# Tuning a nanobody against an OmpR/PhoB-type domain

The target is an OmpR/PhoB-type domain-containing protein from Orrella marina, and the binder is a 113-residue nanobody. Structures and outcomes here are all computed: a prediction, not an experiment, decides how each variant fares.

Target sequence: MRRRLGGTTTGESIPRLERRKLCGTQSEVMLTTTEALVLAALARAGGRQLRTEQIIQAIGKDPESYQKHSLEAAMTRLRKKIQDACADDLALQSVRGEGYRLSASVQIITG

Starting nanobody: QVQLVESGGGLVQPGRSLRLSCAASGYISKYSEMAWYRQAPGKQRELVASINYYGSTNYADSVKGRFTISRDNGKNTVYLQMNSLKPEDTAVYYCNVGYGLYWGQGTQVTVSS

A model of the two together, with the target as the first chain:
């Protein structure tokens, strides 16, 4: 079993998002604008959960016209980037029939 | 390129009101979430209020009932009506679009006797 240990100090154990940069315990990864918008919206949402139409709104698109497959592709890419940066500390989870949620908190860094 | 231009800050006495405006220009989706943040000296920048294209809003507990965020989607402009101002509302107020992606330069609000 291989362990990637980022430096852990008090107050720095949770994933952080600054603009499009996701900083996890394993590494940092750059997100596309769409991916960053999704992650930030979920992190701010009550229960860290949003319905699919709310996610489409958060990325600045019209839920009535935006293609479902485009969202699914973006979510697949975001899920992989979260795994790469955060490993088991954060996961993007599908909520059957409802939308998506985050398994843990993400701190949004605003400067 | 995105440009956010804030206006409406100033010095006011406690209990008074101010209205902030922020016009967004450049390549930005009109469906994007818009928000006001503030930063007092020595403190971290904090969310004050946010509003999405469809009118759904969120407010910090410290301003709820006193501040109102609104937007004009036709002008891509967001407003913050600040009533019953208190000294603790003193800060630089920043317009934000896209959950921290785009920021204005800030406008100073000072509430002091």
């Amino acid at each position: 079993m291989r362990r990637r240990l980022g430096g852990t100090t008090t107050g720095e154990s949770i994933p952080r998002l600054e603009r499009r940069k996701l900083c996890g315990t394993q590494s940092e990864v750059m997100l596309t604008t769409t991916e960053a918008l999704v992650l930030a919206a979920l992190a701010r949402a009550g229960g860290r959960q949003l319905r699919t139409e709310q996610i489409i709104q958060a990325i600045g698109k019209d839920p009535e016209s935006y293609q479902k497959h485009s969202l699914e592709a973006a979510m697949t890419r975001l899920r992989k980037k979260i795994q790469d940066a955060c490993a088991d500390d954060l996961a993007l989870q599908s909520v059957r029939g409802e939308g998506y949620r985050l398994s843990a908190s993400v701190q949004i860094i605003t400067g | 390129q995105v440009q956010l231009v804030e206006s409406g800050g100033g010095l006011v006495q406690p209990g008074r009101s101010l209205r902030l405006s922020c016009a967004a220009s450049g390549y930005i989706s009109k469906y994007s979430e818009m928000a006001w943040y503030r930063q007092a000296p020595g403190k971290q920048r904090e969310l004050v209020a946010s509003i999405n294209y469809y009118g759904s809003t969120n407010y910090a507990d410290s301003v709820k009932g006193r501040f109102t965020i609104s937007r004009d989607n036709g002008k891509n402009t967001v407003y913050l009506q600040m009533n019953s101002l208190k000294p603790e509302d003193t800060a630089v107020y920043y317009c934000n679009v896209g959950y921290g992606l785009y920021w204005g330069q800030g406008t100073q609000v000072t509430v002091s006797s």

Residues are numbered sequentially along each chain, with no antibody numbering scheme.

The starting design sits against a helical face of the target and its neighboring loops. In CDR1, Ser29 and Tyr31 meet the target loop around Gly60, while Glu33 forms a salt bridge with target Arg44. CDR2's Tyr54 rests on target Gln57. In CDR3, Tyr99 lies against target Ala40, Ala41 and Arg44, and Leu101 against Arg19, Arg20 and Leu37. Framework residues Tyr37, Arg45 and Trp103 gather around target Thr110.

Each variant is built on, and compared with, the best design so far, called the reference. Mutations are always in the nanobody.

## 1. Serine 29 to arginine

Ser29 touches target Gly60 and hydrogen bonds to its backbone. Applied to the starting design, arginine strongly favors predicted binding, and this variant becomes the reference.

Arg29 hydrogen bonds to target Thr34 and the Ile59 backbone, and lies against Thr33, Gly60 and Lys61. The nanobody's Tyr31 gains a backbone hydrogen bond with Gly60, while its Leu101 loses touch with Arg20. Arginine's reach probably lets it link helix and loop, outweighing the like charge on Lys61.

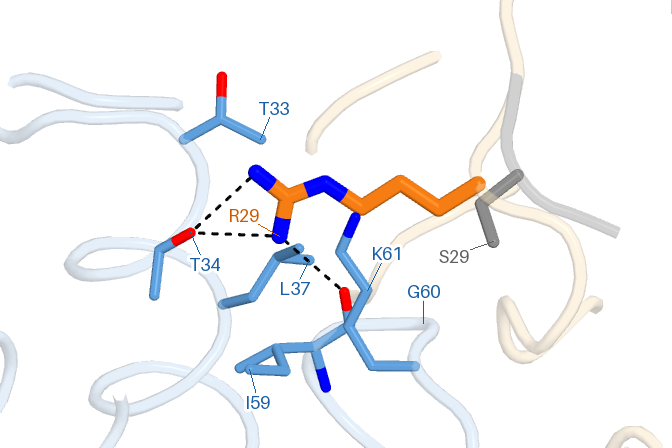
Serine 29 to arginine near target Thr34, Ile59 and Lys61, with the old side chain gray, the new one orange and target residues blue. The close-ups each come from a single predicted structure, whose polar contacts are dashed; some don't hold up in repeat predictions, and the text doesn't count them.

## 2. Tyrosine 31 to histidine

Tyr31 lies along target Gly60, Lys61 and Asp62, hydrogen bonding to Asp62 and the Gly60 backbone. Histidine appears to impair binding in the prediction, so the reference stays.

The nanobody adopts a different pose, with His31 hydrogen bonded to target Gln26. The smaller ring may hold the original loop less well.

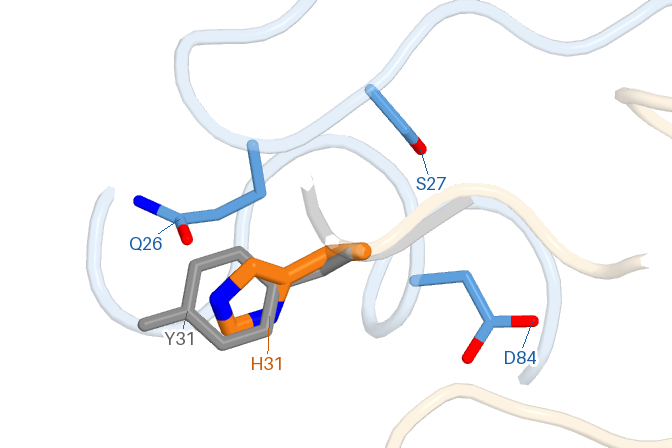
Tyrosine 31 to histidine near target Gln26, Ser27 and Asp84, with the old binder laid onto the new pose.

## 3. Tyrosine 102 to leucine

Tyr102, in CDR3, has no steady contact with the target. For the leucine variant, the predicted result is a large loss relative to the reference.

No reliable pose emerges, and the contacts don't explain why.

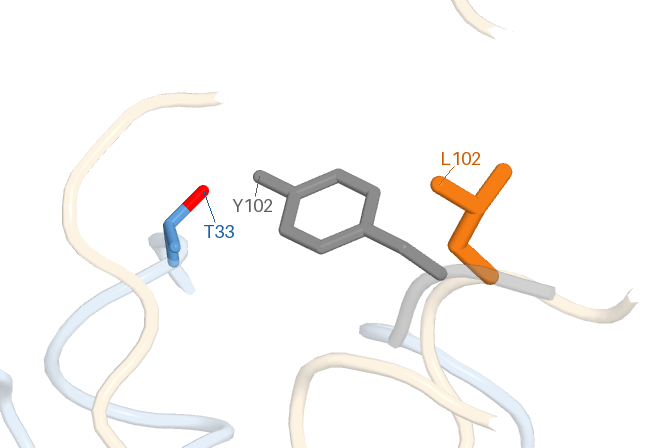
Tyrosine 102 to leucine, with target Thr33.

## 4. Tyrosine 31 to arginine

Arginine replaces the ring lying along target Gly60 to Asp62. Predicted binding deteriorates sharply.

The pose changes again, with Arg31 hydrogen bonding to target Gln26. Although arginine could in principle pair with Asp62, this design seems to rely on tyrosine's fit against that loop.

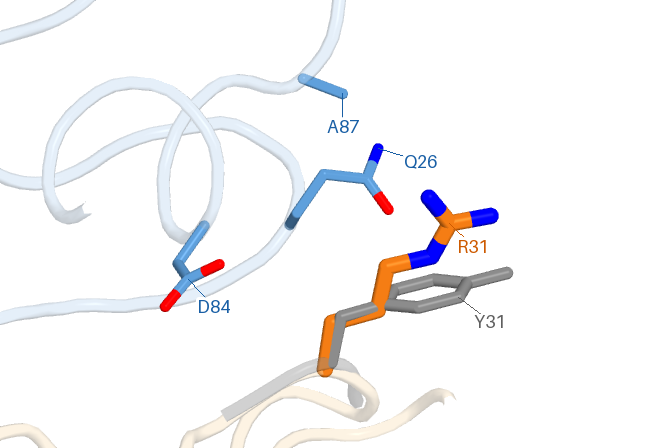
Tyrosine 31 to arginine near target Gln26, Asp84 and Ala87, with the old binder laid onto the new pose.

## 5. Glycine 100 to tryptophan

Gly100, in CDR3, only grazes target Arg19. Honestly, the tryptophan mutant looks like a big step backward in the prediction.

Its placement is uncertain. There may be no room for the ring, or the loop may need a backbone shape that glycine adopts easily.

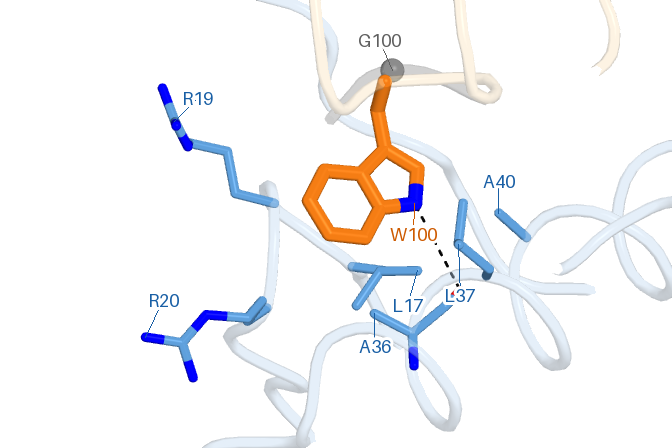
Glycine 100 to tryptophan near target Arg19, Arg20 and Leu37.

## 6. Lysine 30 to tyrosine, serine 50 to aspartate, tyrosine 99 to glutamate

Lys30 brushes target Gly60, and Ser50 brushes Arg44. Tyr99 covers target Leu37, Ala40, Ala41, Arg44 and Ala58. After these mutations, the binder is expected to show a large loss in affinity.

It has no dependable pose. Burying glutamate's charge on a mostly nonpolar patch could be costly, even beside Arg44, but the mutations cannot be judged separately.

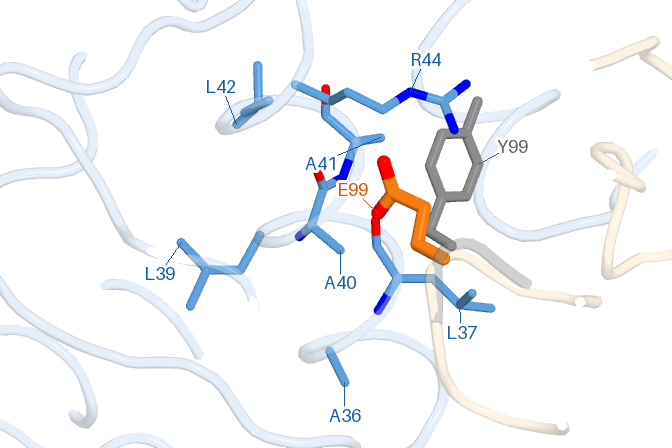
Tyrosine 99 to glutamate near target Leu37, Ala40, Ala41 and Arg44, with the variant laid onto the earlier pose.

## 7. Tyrosine 31 to histidine, tyrosine 99 to phenylalanine, glycine 100 to tryptophan

Tyr31 holds the target's Gly60 loop, Tyr99 covers its alanine patch, and Gly100 skims its Arg19. Applied to the reference, this combination strongly disfavors predicted binding.

The pose is unresolved. His31 and Trp100 each hurt alone, so this says little about Phe99.

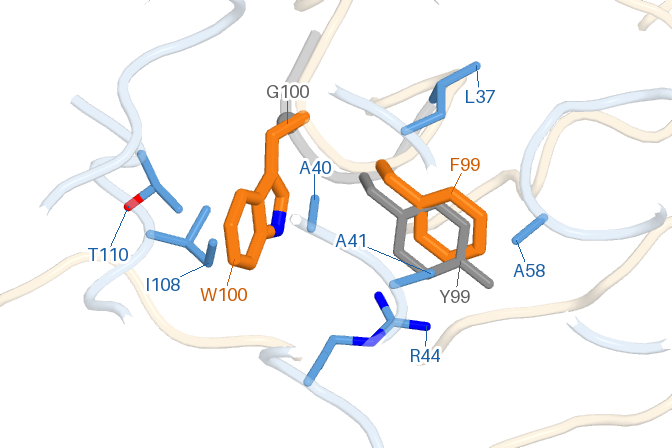
Tyrosine 99 to phenylalanine and glycine 100 to tryptophan near target Leu37, Ala40 and Arg44, with the variant laid onto the earlier pose.

## 8. Tyrosine 99 to tryptophan

This mutation enlarges the ring facing target Leu37, Ala40, Ala41, Arg44 and Ala58. It appears to impair modelled binding severely.

No convincing complex forms. The patch may accept a nonpolar side chain only up to a certain bulk.

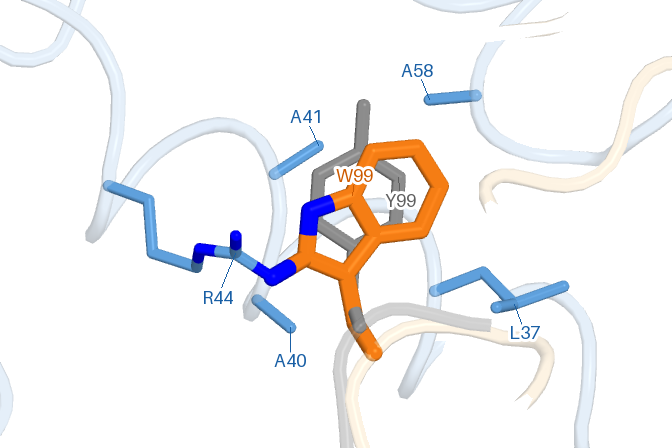
Tyrosine 99 to tryptophan near target Leu37, Ala40, Ala41, Arg44 and Ala58.

## 9. Arginine 29 to tyrosine

Arg29 links target Thr34 to the Ile59 backbone. With tyrosine here, the computed result is a large loss in binding.

Tyr29 rests on target Leu37 and makes neither hydrogen bond. The nanobody's Tyr31 also loses its bonds to Gly60 and Asp62, although its Tyr37 gains one to Arg44. Size alone seems no substitute for arginine's flexible reach and hydrogen bond donors.

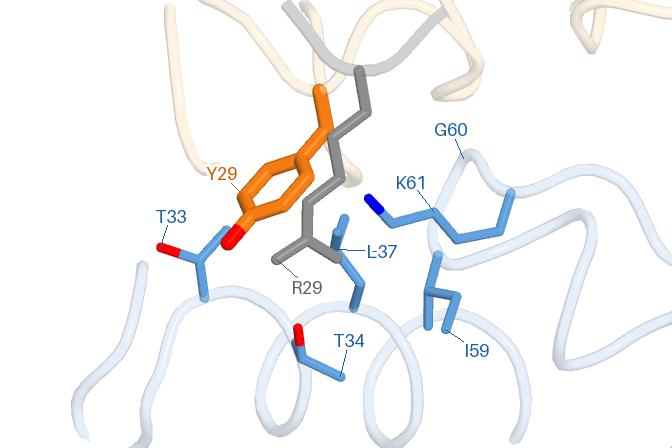
Arginine 29 to tyrosine near target Thr34, Leu37, Ile59 and Gly60.

## 10. Tyrosine 54 to lysine

Tyr54 sits against target Gln57 and Pro63. With lysine, predicted binding falls far below the reference.

The model cannot place this variant with confidence. Aromatic rings pack well against proline and glutamine, and lysine probably cannot supply that flat surface.

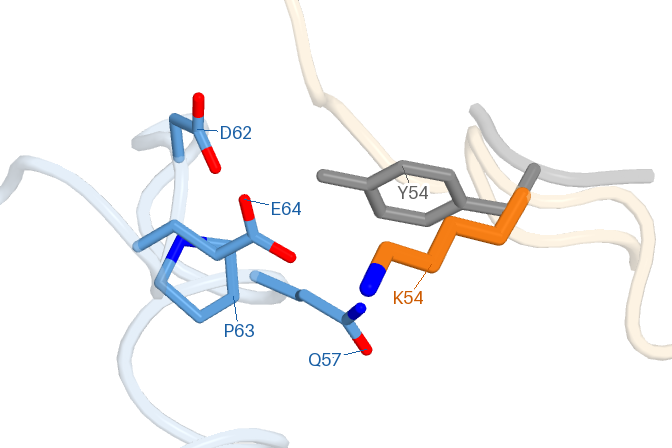
Tyrosine 54 to lysine near target Gln57 and Pro63.

## 11. Arginine 29 to serine, serine 56 to threonine, leucine 101 to isoleucine

Arg29 bonds to target Thr34 and Ile59, Ser56 in CDR2 has no steady contact, and Leu101 touches target Arg19 and Leu37. This mutant looks like a major step backward in predicted binding.

No trustworthy pose results. Undoing the helpful arginine is a likely contributor, though the other mutations may share the blame.

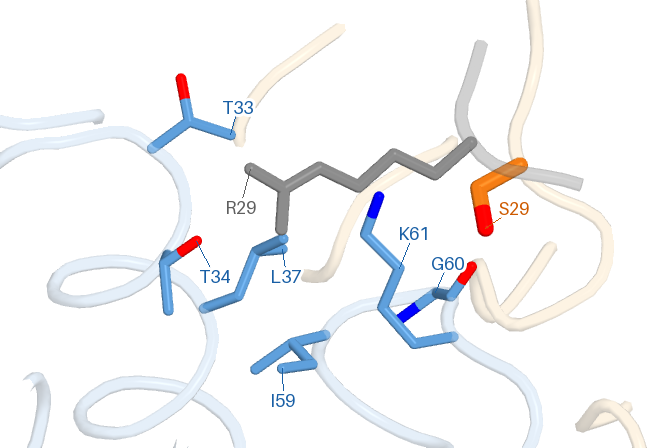
Arginine 29 to serine near target Thr34, Ile59 and Gly60, with the variant laid onto the earlier pose.

## 12. Arginine 29 to serine, serine 56 to threonine, leucine 101 to alanine

The same mutations at 29 and 56 now accompany alanine in place of the leucine touching target Arg19 and Leu37. The binder is expected to lose much of its affinity.

The pose is again uncertain. Alanine offers less nonpolar surface, but with Arg29 also gone, its own cost is unknown.

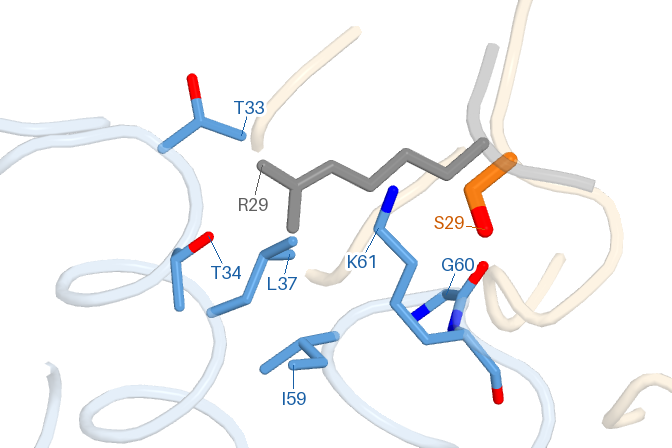
Arginine 29 to serine in the alanine 101 variant, laid onto the earlier pose near target Thr34, Ile59 and Gly60.

## 13. Tyrosine 31 to histidine, serine 32 to leucine, tyrosine 99 to phenylalanine

Tyr31 runs along target Gly60 to Asp62, Ser32 just reaches Gly60, and Tyr99 covers the alanine patch. Applied together, the mutations favor predicted binding, and all three pass into the new reference.

Leu32 packs against target Leu37, Ile59 and Gly60. His31 keeps only a contact with Gly60, which Arg29 no longer packs against. Phe99 retains Ala40, Ala41, Arg44 and Ala58 but leaves Leu37. The added nonpolar packing may offset histidine's earlier cost, though this variant cannot assign credit to one mutation.

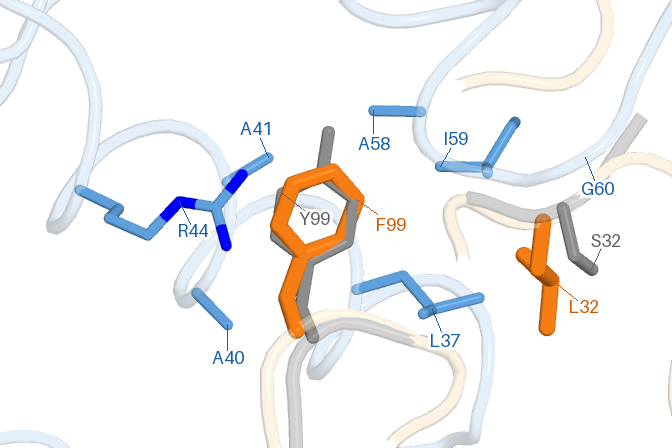
Tyrosine 99 to phenylalanine and serine 32 to leucine near target Leu37, Ala40, Arg44 and Ile59.

## 14. Phenylalanine 99 to methionine

Phe99 contacts target Ala40, Ala41, Arg44 and Ala58. Methionine appears to improve predicted binding and is carried forward in the reference.

Met99 gives up Ala58 and reaches Leu37 while keeping the rest. A slim, flexible chain probably follows this helix surface better than a rigid ring, which fits tryptophan's poor showing.

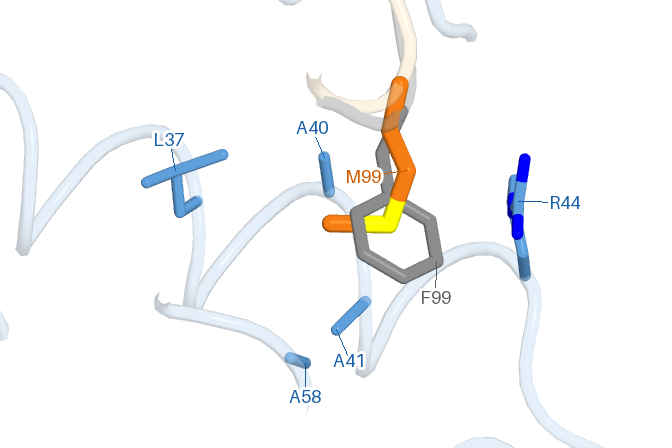
Phenylalanine 99 to methionine near target Leu37, Ala40, Ala41 and Arg44.

## 15. Leucine 32 to serine

Leu32 now nestles against target Leu37 and Ile59. With serine restored, the predicted result is a large loss relative to the reference.

The pose becomes unreliable. This isolates Leu32 as important in the current design, probably because serine is too short and polar to cover those greasy side chains.

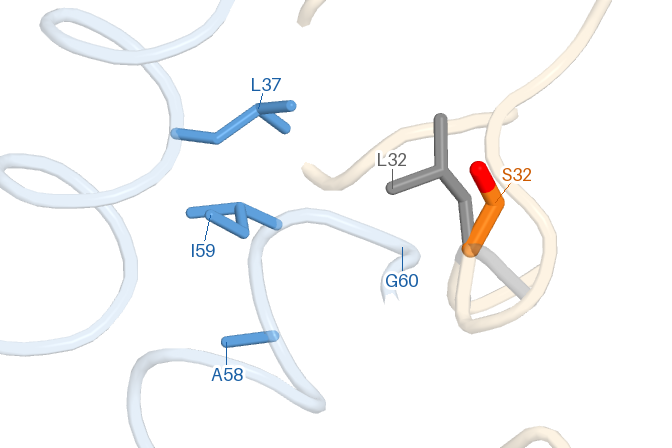
Leucine 32 to serine near target Leu37 and Ile59, with the variant laid onto the earlier pose.

## 16. Leucine 32 to glycine, glutamate 33 to leucine, leucine 101 to tyrosine

Leu32 touches target Leu37 and Ile59, Glu33 pairs with Arg44, and Leu101 meets Arg19, Arg20 and Leu37. Computed binding deteriorates steeply.

No clear pose survives. Lost packing, a lost charge pair and a bulkier residue at 101 could each contribute.

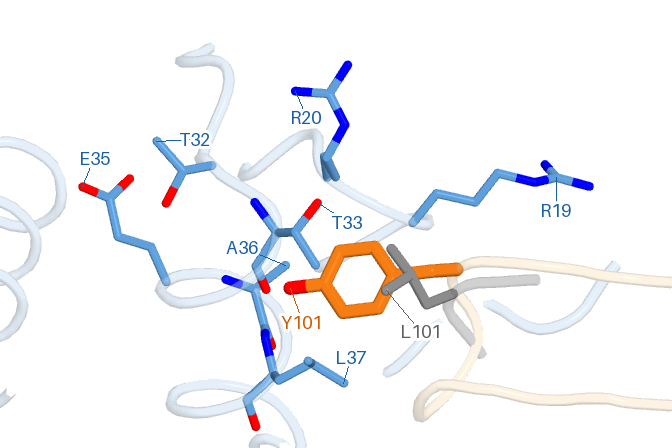
Leucine 101 to tyrosine near target Arg19, Arg20 and Leu37, with the variant laid onto the earlier pose.

## 17. Glutamate 33 to leucine

Here only the salt bridge partner of target Arg44 changes. In the prediction, the leucine mutant looks like a long step backward.

It finds no settled pose. Leucine cannot balance arginine's charge, which suggests that the salt bridge helps anchor the interface.

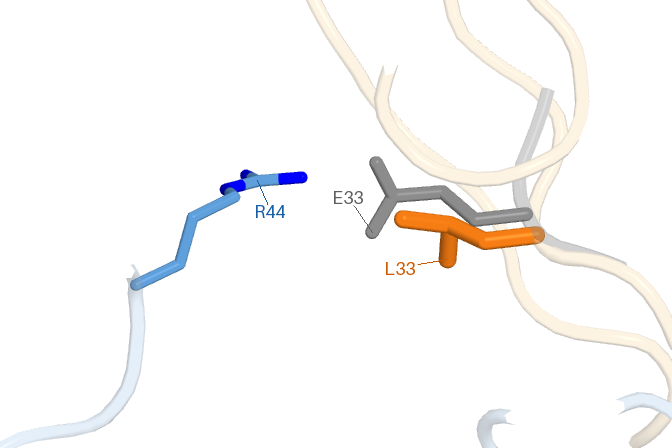
Glutamate 33 to leucine, with target Arg44.

## 18. Leucine 101 to methionine

Leu101 fits against target Arg19, Arg20 and Leu37. After the swap to methionine, the binder is predicted to show far lower affinity.

Its placement is doubtful. Both residues are nonpolar, so leucine's branched shape may be what matters. Every variant that replaces it does poorly, though only this one does so alone.

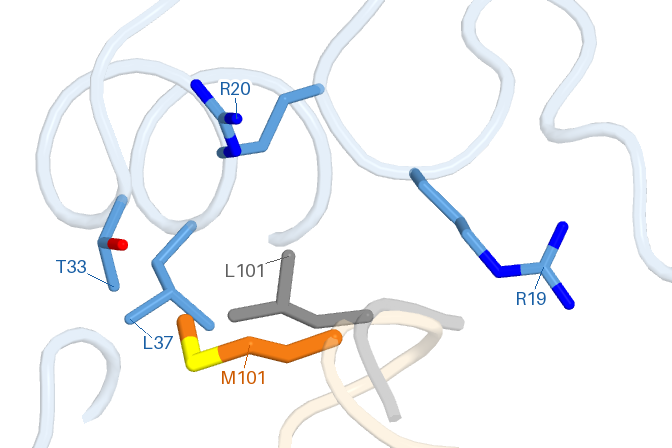
Leucine 101 to methionine near target Arg19, Arg20 and Leu37, with the variant laid onto the earlier pose.

## 19. Tyrosine 102 to asparagine

Tyr102 makes only glancing contact with target Thr33. Applied to the reference, asparagine strongly disfavors predicted binding.

As with leucine, no firm pose emerges. So light a contact doesn't explain the loss; the ring may instead support CDR3's shape.

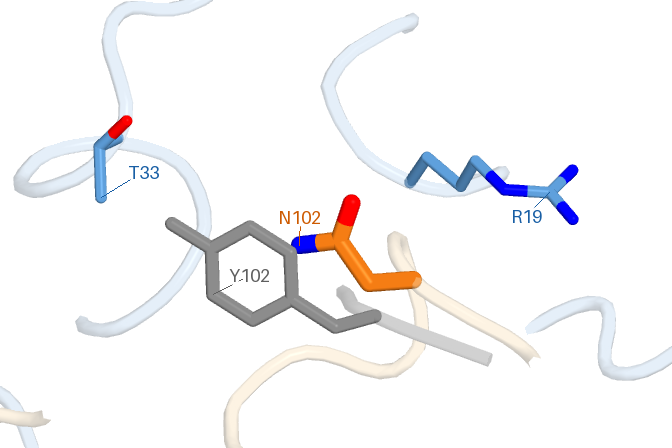
Tyrosine 102 to asparagine near target Arg19 and Thr33, with the variant laid onto the earlier pose.

## What this target wants

The best design is variant 14, which carries Arg29, His31, Leu32 and Met99. It has a confidently modelled interface and is predicted to bind far better than the start.

Final nanobody: QVQLVESGGGLVQPGRSLRLSCAASGYIRKHLEMAWYRQAPGKQRELVASINYYGSTNYADSVKGRFTISRDNGKNTVYLQMNSLKPEDTAVYYCNVGMGLYWGQGTQVTVSS

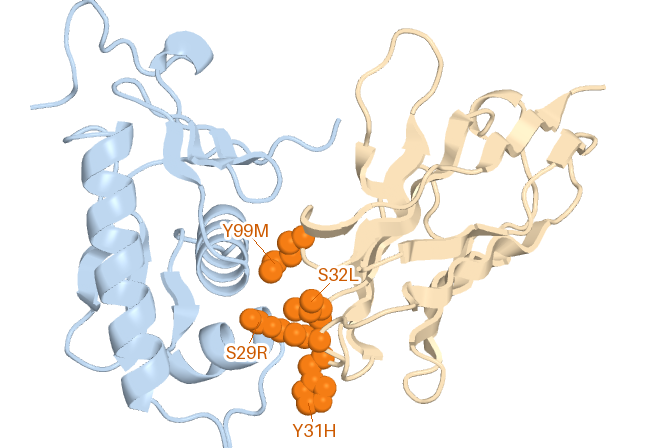
The final complex, with the target pale blue, the binder pale orange and side chains that differ from the start as orange spheres.

The predictions favor nonpolar side chains gathered around target Leu37. On the nanobody, that means leucine at 32 reaching Ile59, flexible methionine at 99 across Ala40 and Ala41, and leucine at 101 beside Arg19 and Arg20.

Around this core, they favor arginine at 29 to hydrogen bond with target Thr34 and the Ile59 backbone, glutamate at 33 to pair with Arg44, and tyrosine at 54 against Gln57. Position 31 depends on context: histidine loses to tyrosine alone but is accommodated alongside Leu32 and the changes at 99. The framework contacts with target Thr110 persist, though no variant mutates those residues.

The predictions argue against tryptophan at 99 or 100, serine at 32, arginine at 31, and giving up Arg29 or the Glu33 salt bridge. They also favor leaving Gly100 and Tyr102 in place, even though both hardly touch the target.